# Helical minibinders against a resolvase/invertase-type recombinase

The surface covered here belongs to a Micrococcaceae protein containing a resolvase/invertase-type recombinase catalytic domain. It consists of one face of a long helix and the shorter helices and loops beside it, with a largely hydrophobic centre and a charged rim. The structures and binding effects described below may be plausible, but all are computed and none is measured.

Target sequence: MSTARTAIVYARVSTEEQAANGASLDAQAEVLASVARARGWDVVVMKEQASGKAMTRKARPILNDALEMLAAGAAHYLLAVRIDRISRTVEDFSALMGRARREGWAMVLSEMDLDTTTSQGEFMANVQISVAQYERRLIGDRTREGLAQRKREGVKLGRRPQLPLLVVKQIKAMKRDGASLRGIADTLNGEGVATAQGGARWHASTVKKILDSEAWAHVR

Starting binder: QDYSELALRILELSFYFISLYMKFGGLSFEEVFELFKEKVYSDPHYADITDEELQEVYDIVQEQIKKQ

The binder has 68 residues, and every residue cited with a higher number belongs to the target. Its helix 1 runs across the site, helix 3 lies along the target's long helix, and a connecting loop approaches target Arg82. Each variant is built on, and compared with, the reference: the best design so far, initially the starting binder.

## The polar rim and the binder's periphery

The first variant is E12N+Y16W+E56V. Binder Glu12 hydrogen-bonds to the backbone of target Ile83 but sits near the like-charged Asp84, Tyr16 rests on Met112, and Glu56 touches Tyr134 and forms a salt bridge with Arg137. Predicted affinity is about the same. Asn12 keeps the backbone bond and adds one to Glu111, which Trp16 also reaches, while Val56 gives up the salt bridge. Gains and losses may cancel.

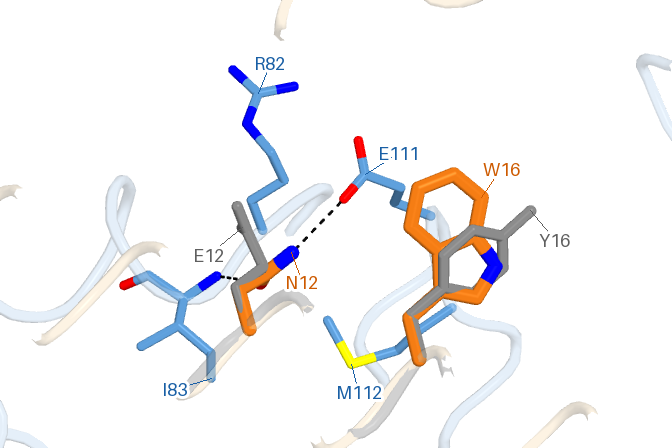
E12N+Y16W near target Arg82, Ile83, Glu111 and Met112, with old side chains gray, new ones orange and target residues blue. Dashes in these pictures mark polar contacts in a single prediction; the text follows the consensus of the predictions, so the two can differ.

E30Q+Q68R alters binder Glu30 in helix 2, which grazes target His218, and the terminal Gln68, which grazes Phe123. The prediction is essentially level. Both new side chains make fuller contact, and helix 2 gains hydrogen bonds to the target's C-terminal end, but such peripheral additions seem to be worth little.

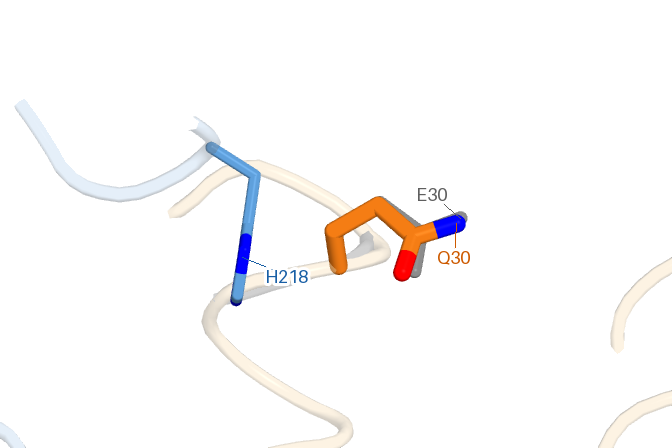
E30Q beside target His218.

## Along helix 1

In L11M+Y58W, binder Leu11 starts in a pocket lined by target Ile83, Val90, Phe93, Gln128 and Val131, while Tyr58 only brushes His218. The variant is predicted to bind about as tightly as the reference. The binder settles a little differently and Trp58 finds no lasting partner, but Met11 reaches the same pocket residues. A flexible chain of similar size can probably stand in for leucine.

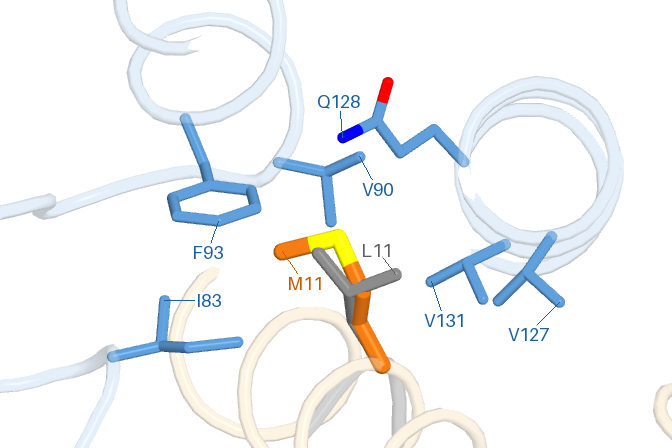
L11M among target Ile83, Val90, Phe93, Val127, Gln128 and Val131.

L8F+I60N+I65V changes three aliphatic binder residues. Leu8 lies against target Ile83, Asp84, Arg88 and Thr89, Ile60 against Ser130 and Val131, and Ile65 at the fringe of Phe123. It comes out behind in the prediction. Phe8 reaches more of the target, but the binder moves, Leu11 loses Ile83 and Glu12 loses its backbone bond. Asn60 trades packing for a hydrogen bond to Ser130. Crowding at position 8 or lost hydrophobic contact at 60 could be responsible.

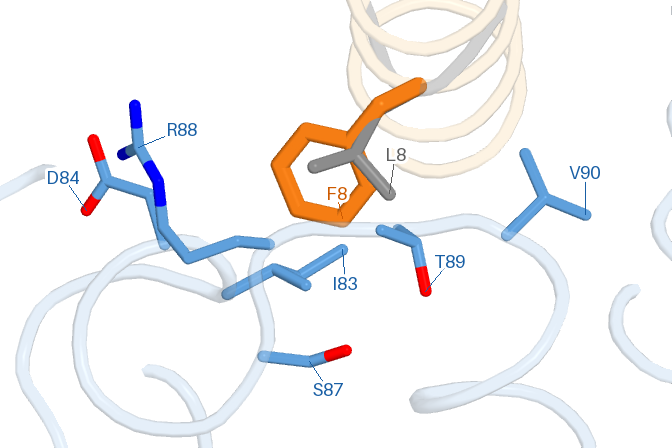
L8F against target Ile83, Asp84 and Ser87 through Val90.

S4L+L6F replaces binder Ser4, which touches target Thr89 and hydrogen-bonds to Glu135, and Leu6, which leans on Leu138. The result is a predicted loss. Leu4 cannot make the hydrogen bond, and although Phe6 adds Tyr134, the binder is displaced and Phe15 loses Gln128. Extra bulk at this end may disturb the seating of the whole helix.

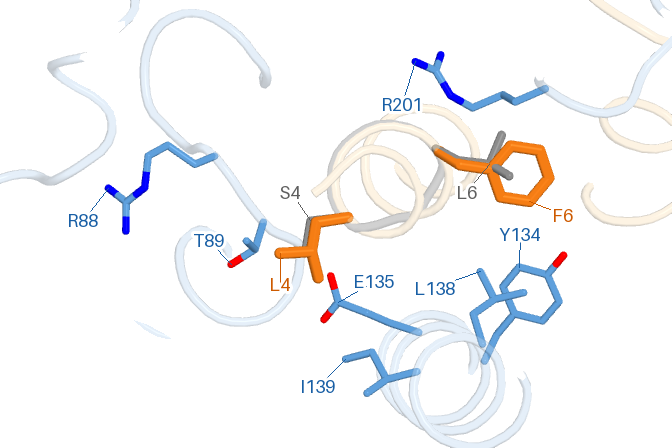
S4L+L6F near target Thr89, Tyr134, Glu135 and Leu138.

A7R+F15H+E34F involves binder Ala7, next to target Glu135; Phe15, enclosed by Ile83, Phe93, Leu114, Met124, Val127 and Gln128; and Glu34, which has no regular partner. Predicted affinity is far lower. Arg7 forms salt bridges with Glu91 and Glu135, but the binder shifts and His15 no longer reaches Ile83, Phe93 or Gln128. A smaller, polar ring in a hydrophobic pocket is the likeliest cause, though the edits are not separated.

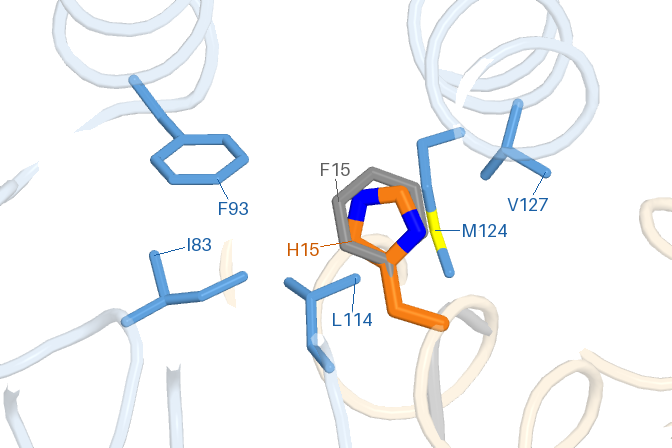
F15H among target Ile83, Phe93, Leu114, Met124 and Val127.

Y3M+E52Q changes binder Tyr3, which covers target Leu138, Ile139 and Arg142, and Glu52, which is off the interface. The variant is predicted to bind more weakly. Met3 keeps the same neighbours, and Ser19 loses its bond to the Met112 backbone. These contacts offer no clear explanation.

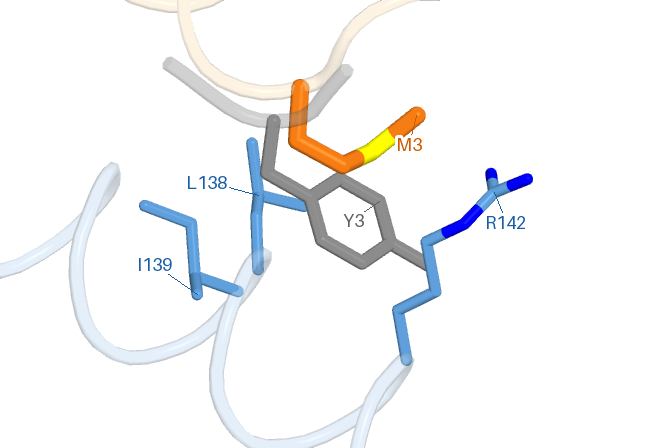
Y3M against target Leu138, Ile139 and Arg142.

L6W+E12K enlarges binder Leu6, beside target Leu138, and reverses the charge of Glu12, which touches Arg82, Ile83 and Met112. The predicted loss is large. The binder can no longer be placed reliably, so its contacts are unknown. Lysine might be repelled by Arg82 despite the nearby Asp84, or tryptophan might not fit.

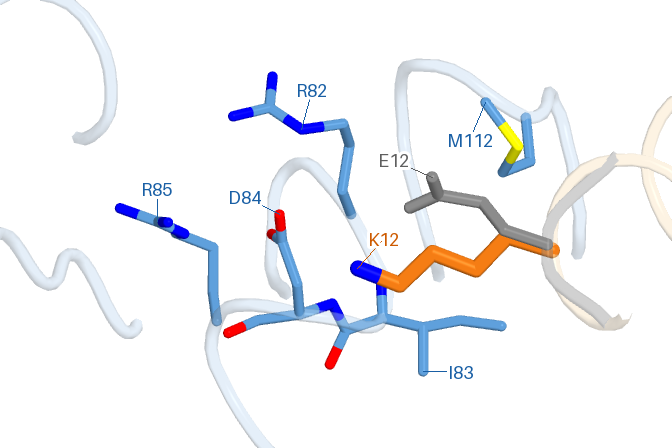
E12K laid onto the reference pose, near target Arg82 through Arg85 and Met112.

## The two ends of the interface

S19N+Q68Y edits binder Ser19, hydrogen-bonded to the backbone of target Met112, and Gln68, at the edge of Phe123. Predicted affinity is lower. Asn19 bonds to the Met112 and Asp113 backbones and to Gln120, and Tyr68 settles against Phe123, while the binder changes position. The added contacts do not explain the loss, though the movement may matter.

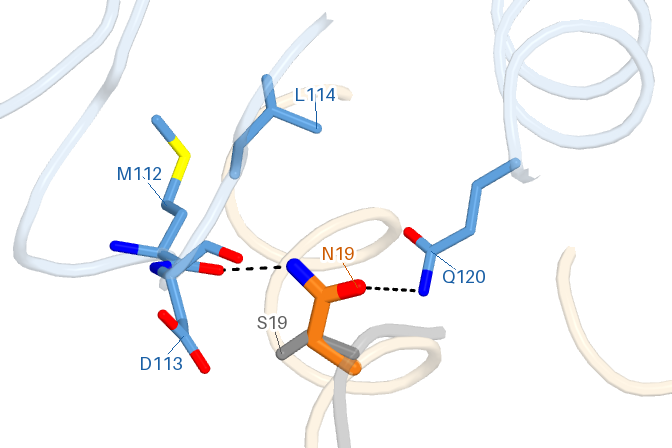
S19N near target Met112, Asp113, Leu114 and Gln120.

Y3I+Q64V acts at opposite ends of the site. Binder Tyr3 covers target Leu138, Ile139 and Arg142, while Gln64 lies on Phe123, Asn126 and Val127 and hydrogen-bonds to Ser130. The pair comes out ahead in the prediction and becomes the reference. Both new residues keep the packing partners, the Ser130 bond goes, and the backbone of binder Gln1 bonds to Arg142. Ser19 now bonds to the Asp113 backbone instead of Met112. Compact, branched side chains may suit these largely nonpolar patches.

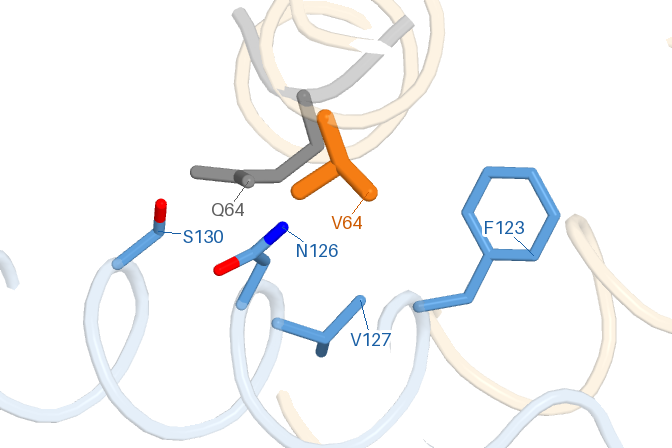
Q64V beside target Phe123, Asn126, Val127 and Ser130.

I3Y+E52D puts tyrosine back in place of binder Ile3, on target Leu138, Ile139 and Arg142, and shortens the noncontacting Glu52. This is a predicted loss. Ser4 regains its bond to Glu135, but the bond between Gln1 and Arg142 disappears. With Val64 still present, this suggests that Ile3 contributes in its own right, although E52D clouds the comparison.

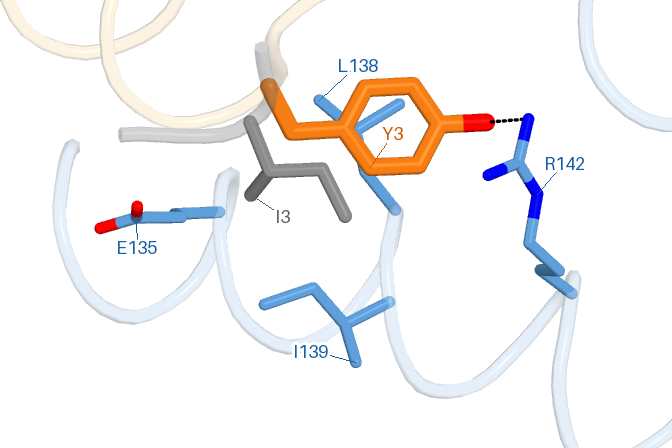
I3Y near target Glu135, Leu138, Ile139 and Arg142.

S4R+M22T changes binder Ser4, now only loosely associated with target Arg88, Thr89 and Glu135, and Met22, which lies on Phe123. Predicted affinity hardly moves. Arg4 meets Thr89 but approaches the like-charged Arg88, and Thr22 largely withdraws from Phe123. Both positions appear to have some latitude.

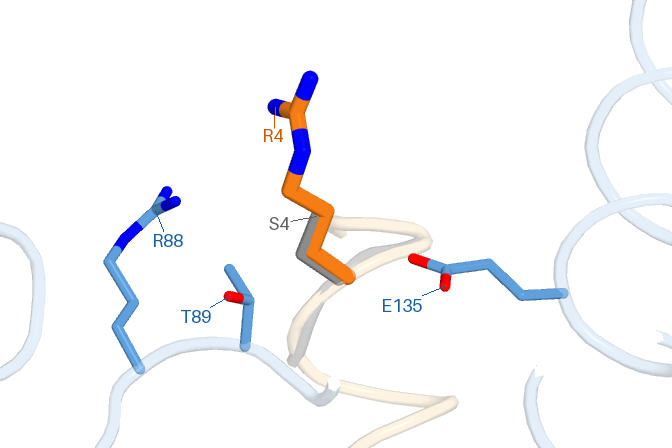
S4R near target Arg88, Thr89 and Glu135.

## The central pocket and its flanks

D2G+L11I removes the side chain of binder Asp2, which skims target Arg88 and Arg142, and swaps the pocket-filling Leu11 for its isomer. The variant is predicted to bind far more weakly. Ile11 misses Phe93 and Gln128, Leu8 loses Ile83 and Asp84, and the Gln1 bond to Arg142 goes. Branching next to the backbone probably denies isoleucine the reach of leucine or methionine. Glycine may also loosen the start of the helix.

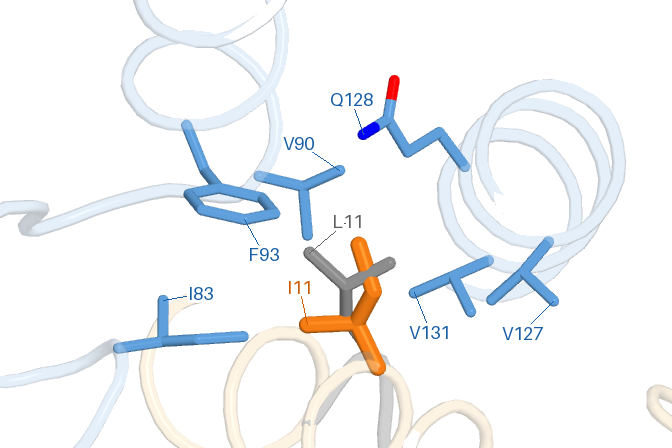
L11I in the pocket around target Ile83, Val90, Phe93, Gln128 and Val131.

I10F+H45Y+I65L alters binder Ile10, against target Tyr134; His45, hydrogen-bonded to Arg82; and Ile65, just within reach of Phe123. It falls behind in the prediction. Phe10 adds Val131, Tyr45 bonds to Asp84 instead, Leu65 meets Phe123, and Arg82 gains salt bridges. However, Leu6 leaves Leu138, and Ser19 and Lys23 both release Asp113. Losses at both ends of helix 1 may outweigh the additions.

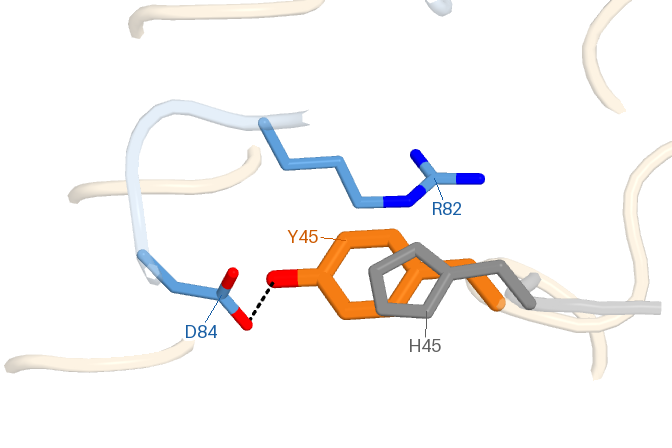
H45Y beside target Arg82 and Asp84.

I10N+E52Q+Q55T makes binder Ile10, the neighbour of target Tyr134, polar, and changes Glu52 and Gln55, neither of which holds the target. Predicted affinity is lower. Asn10 still touches Tyr134, but Phe15 loses Gln128 and Lys23 loses its salt bridge to Asp113. Positions 52 and 55 remain unengaged, so a poorer match between an amide and the aromatic ring is a reasonable suspect.

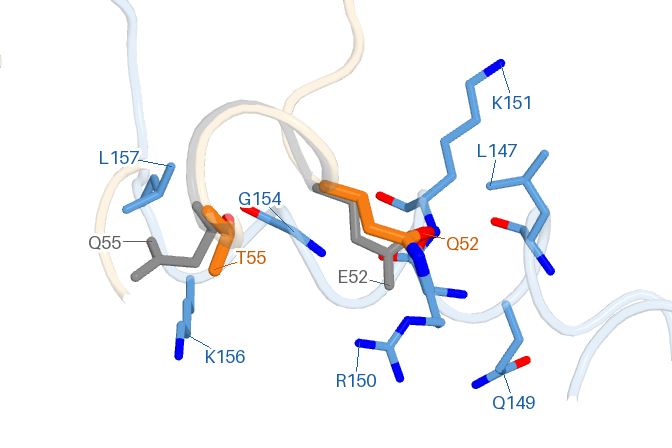
E52Q+Q55T, drawn with target Leu147, Gln149, Arg150, Lys151 and Lys156.

L11W+Q68Y puts aromatics in place of binder Leu11, in the pocket by target Phe93, and Gln68, now resting on Phe123. It comes out far behind in the prediction. Trp11 keeps the pocket contacts and adds Val127, and Tyr68 bonds to Glu122, but Phe15 loses Phe93 and Gln128. Tryptophan probably crowds its neighbour out of their shared pocket. Tyr68 also featured in an earlier predicted loss and may contribute.

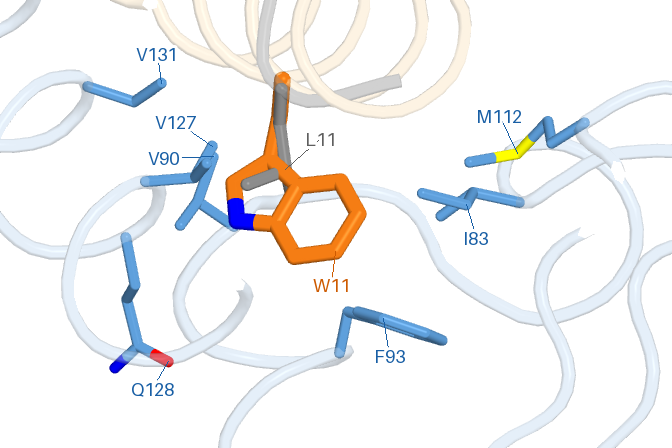
L11W among target Ile83, Val90, Phe93, Val127, Gln128 and Val131.

L6F+I10S changes the binder pair that flanks the long helix, Leu6 on target Leu138 and Ile10 on Tyr134. The predicted loss is large. Phe6 stays on Leu138, but Ser10 abandons Tyr134. The binder repositions, losing the hydrogen bonds from Gln1 and His45 and the Glu56 salt bridge, despite new salt bridges to Arg82. Serine is probably too small to support this flank.

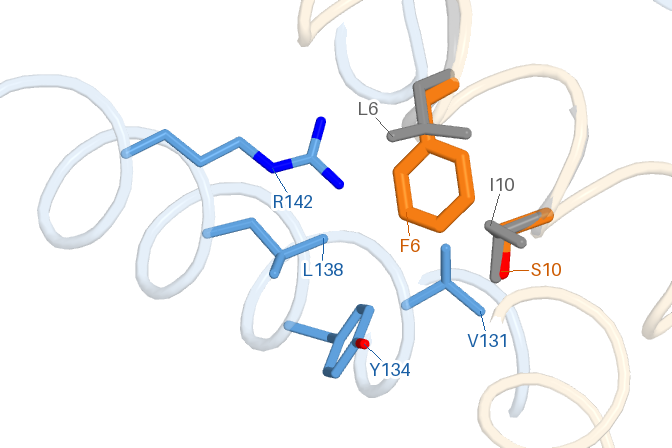
L6F+I10S near target Val131, Tyr134, Leu138 and Arg142.

F15Y+I18L+S19E edits binder Phe15, in the pocket by target Met124 and Gln128; Ile18, on Phe123; and Ser19, bonded to the Asp113 backbone. The variant is predicted to bind more tightly and becomes the reference. Tyr15 keeps the hydrophobic contacts and hydrogen-bonds to Gln128 and the Met124 backbone. Leu18 stays on Phe123, while Glu19 lies against Leu114 and bonds to Ser119. Unlike histidine, tyrosine seems to fill the pocket while satisfying its polar groups, though the credit cannot be divided among the edits.

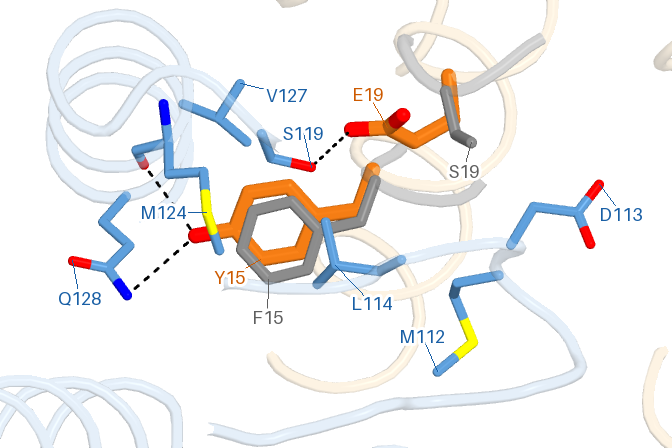
F15Y+S19E near target Leu114, Ser119, Met124, Val127 and Gln128.

## The assembled interface

The best design carries Y3I+F15Y+I18L+S19E+Q64V. It comes out far ahead of the starting binder in the prediction, and its interface is modelled with confidence.

Final binder: QDISELALRILELSYYFLELYMKFGGLSFEEVFELFKEKVYSDPHYADITDEELQEVYDIVQEVIKKQ

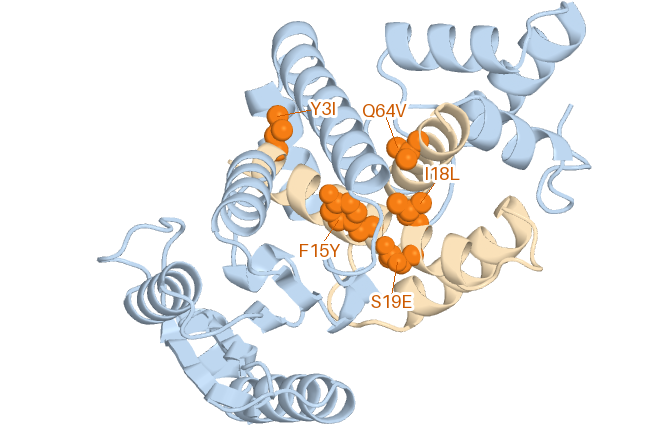
The final complex, with the target pale blue, the binder pale orange and the side chains that differ from the start as orange spheres.

## What this target wants

The predictions favor a closely fitted hydrophobic core at binder positions 11 and 15, over target Ile83, Val90, Phe93, Leu114, Met124 and Val127. Position 11 suits leucine and appears to tolerate methionine. Position 15 suits a full-sized aromatic ring, with tyrosine also engaging Gln128. Ile11, Trp11 and His15 each accompany a large predicted loss.

Around that core, the predictions favor moderate aliphatic side chains on the binder: Ile3 and Leu6 by target Leu138, Leu8 by Ile83, Ile10 on Tyr134, Ile60 by Val131, and Leu18 and Val64 on Phe123. On the rim, they favor binder Glu19 reaching Ser119, and glutamate or asparagine at 12 bonding to the Ile83 backbone. Because edits come in groups, these preferences are inferences.

The predictions argue against aromatics at binder positions 6, 8 and 10, small polar residues at 10, and lysine at 12. Extra peripheral contacts, including salt bridges, bring no predicted gain when the fit of helix 1 suffers.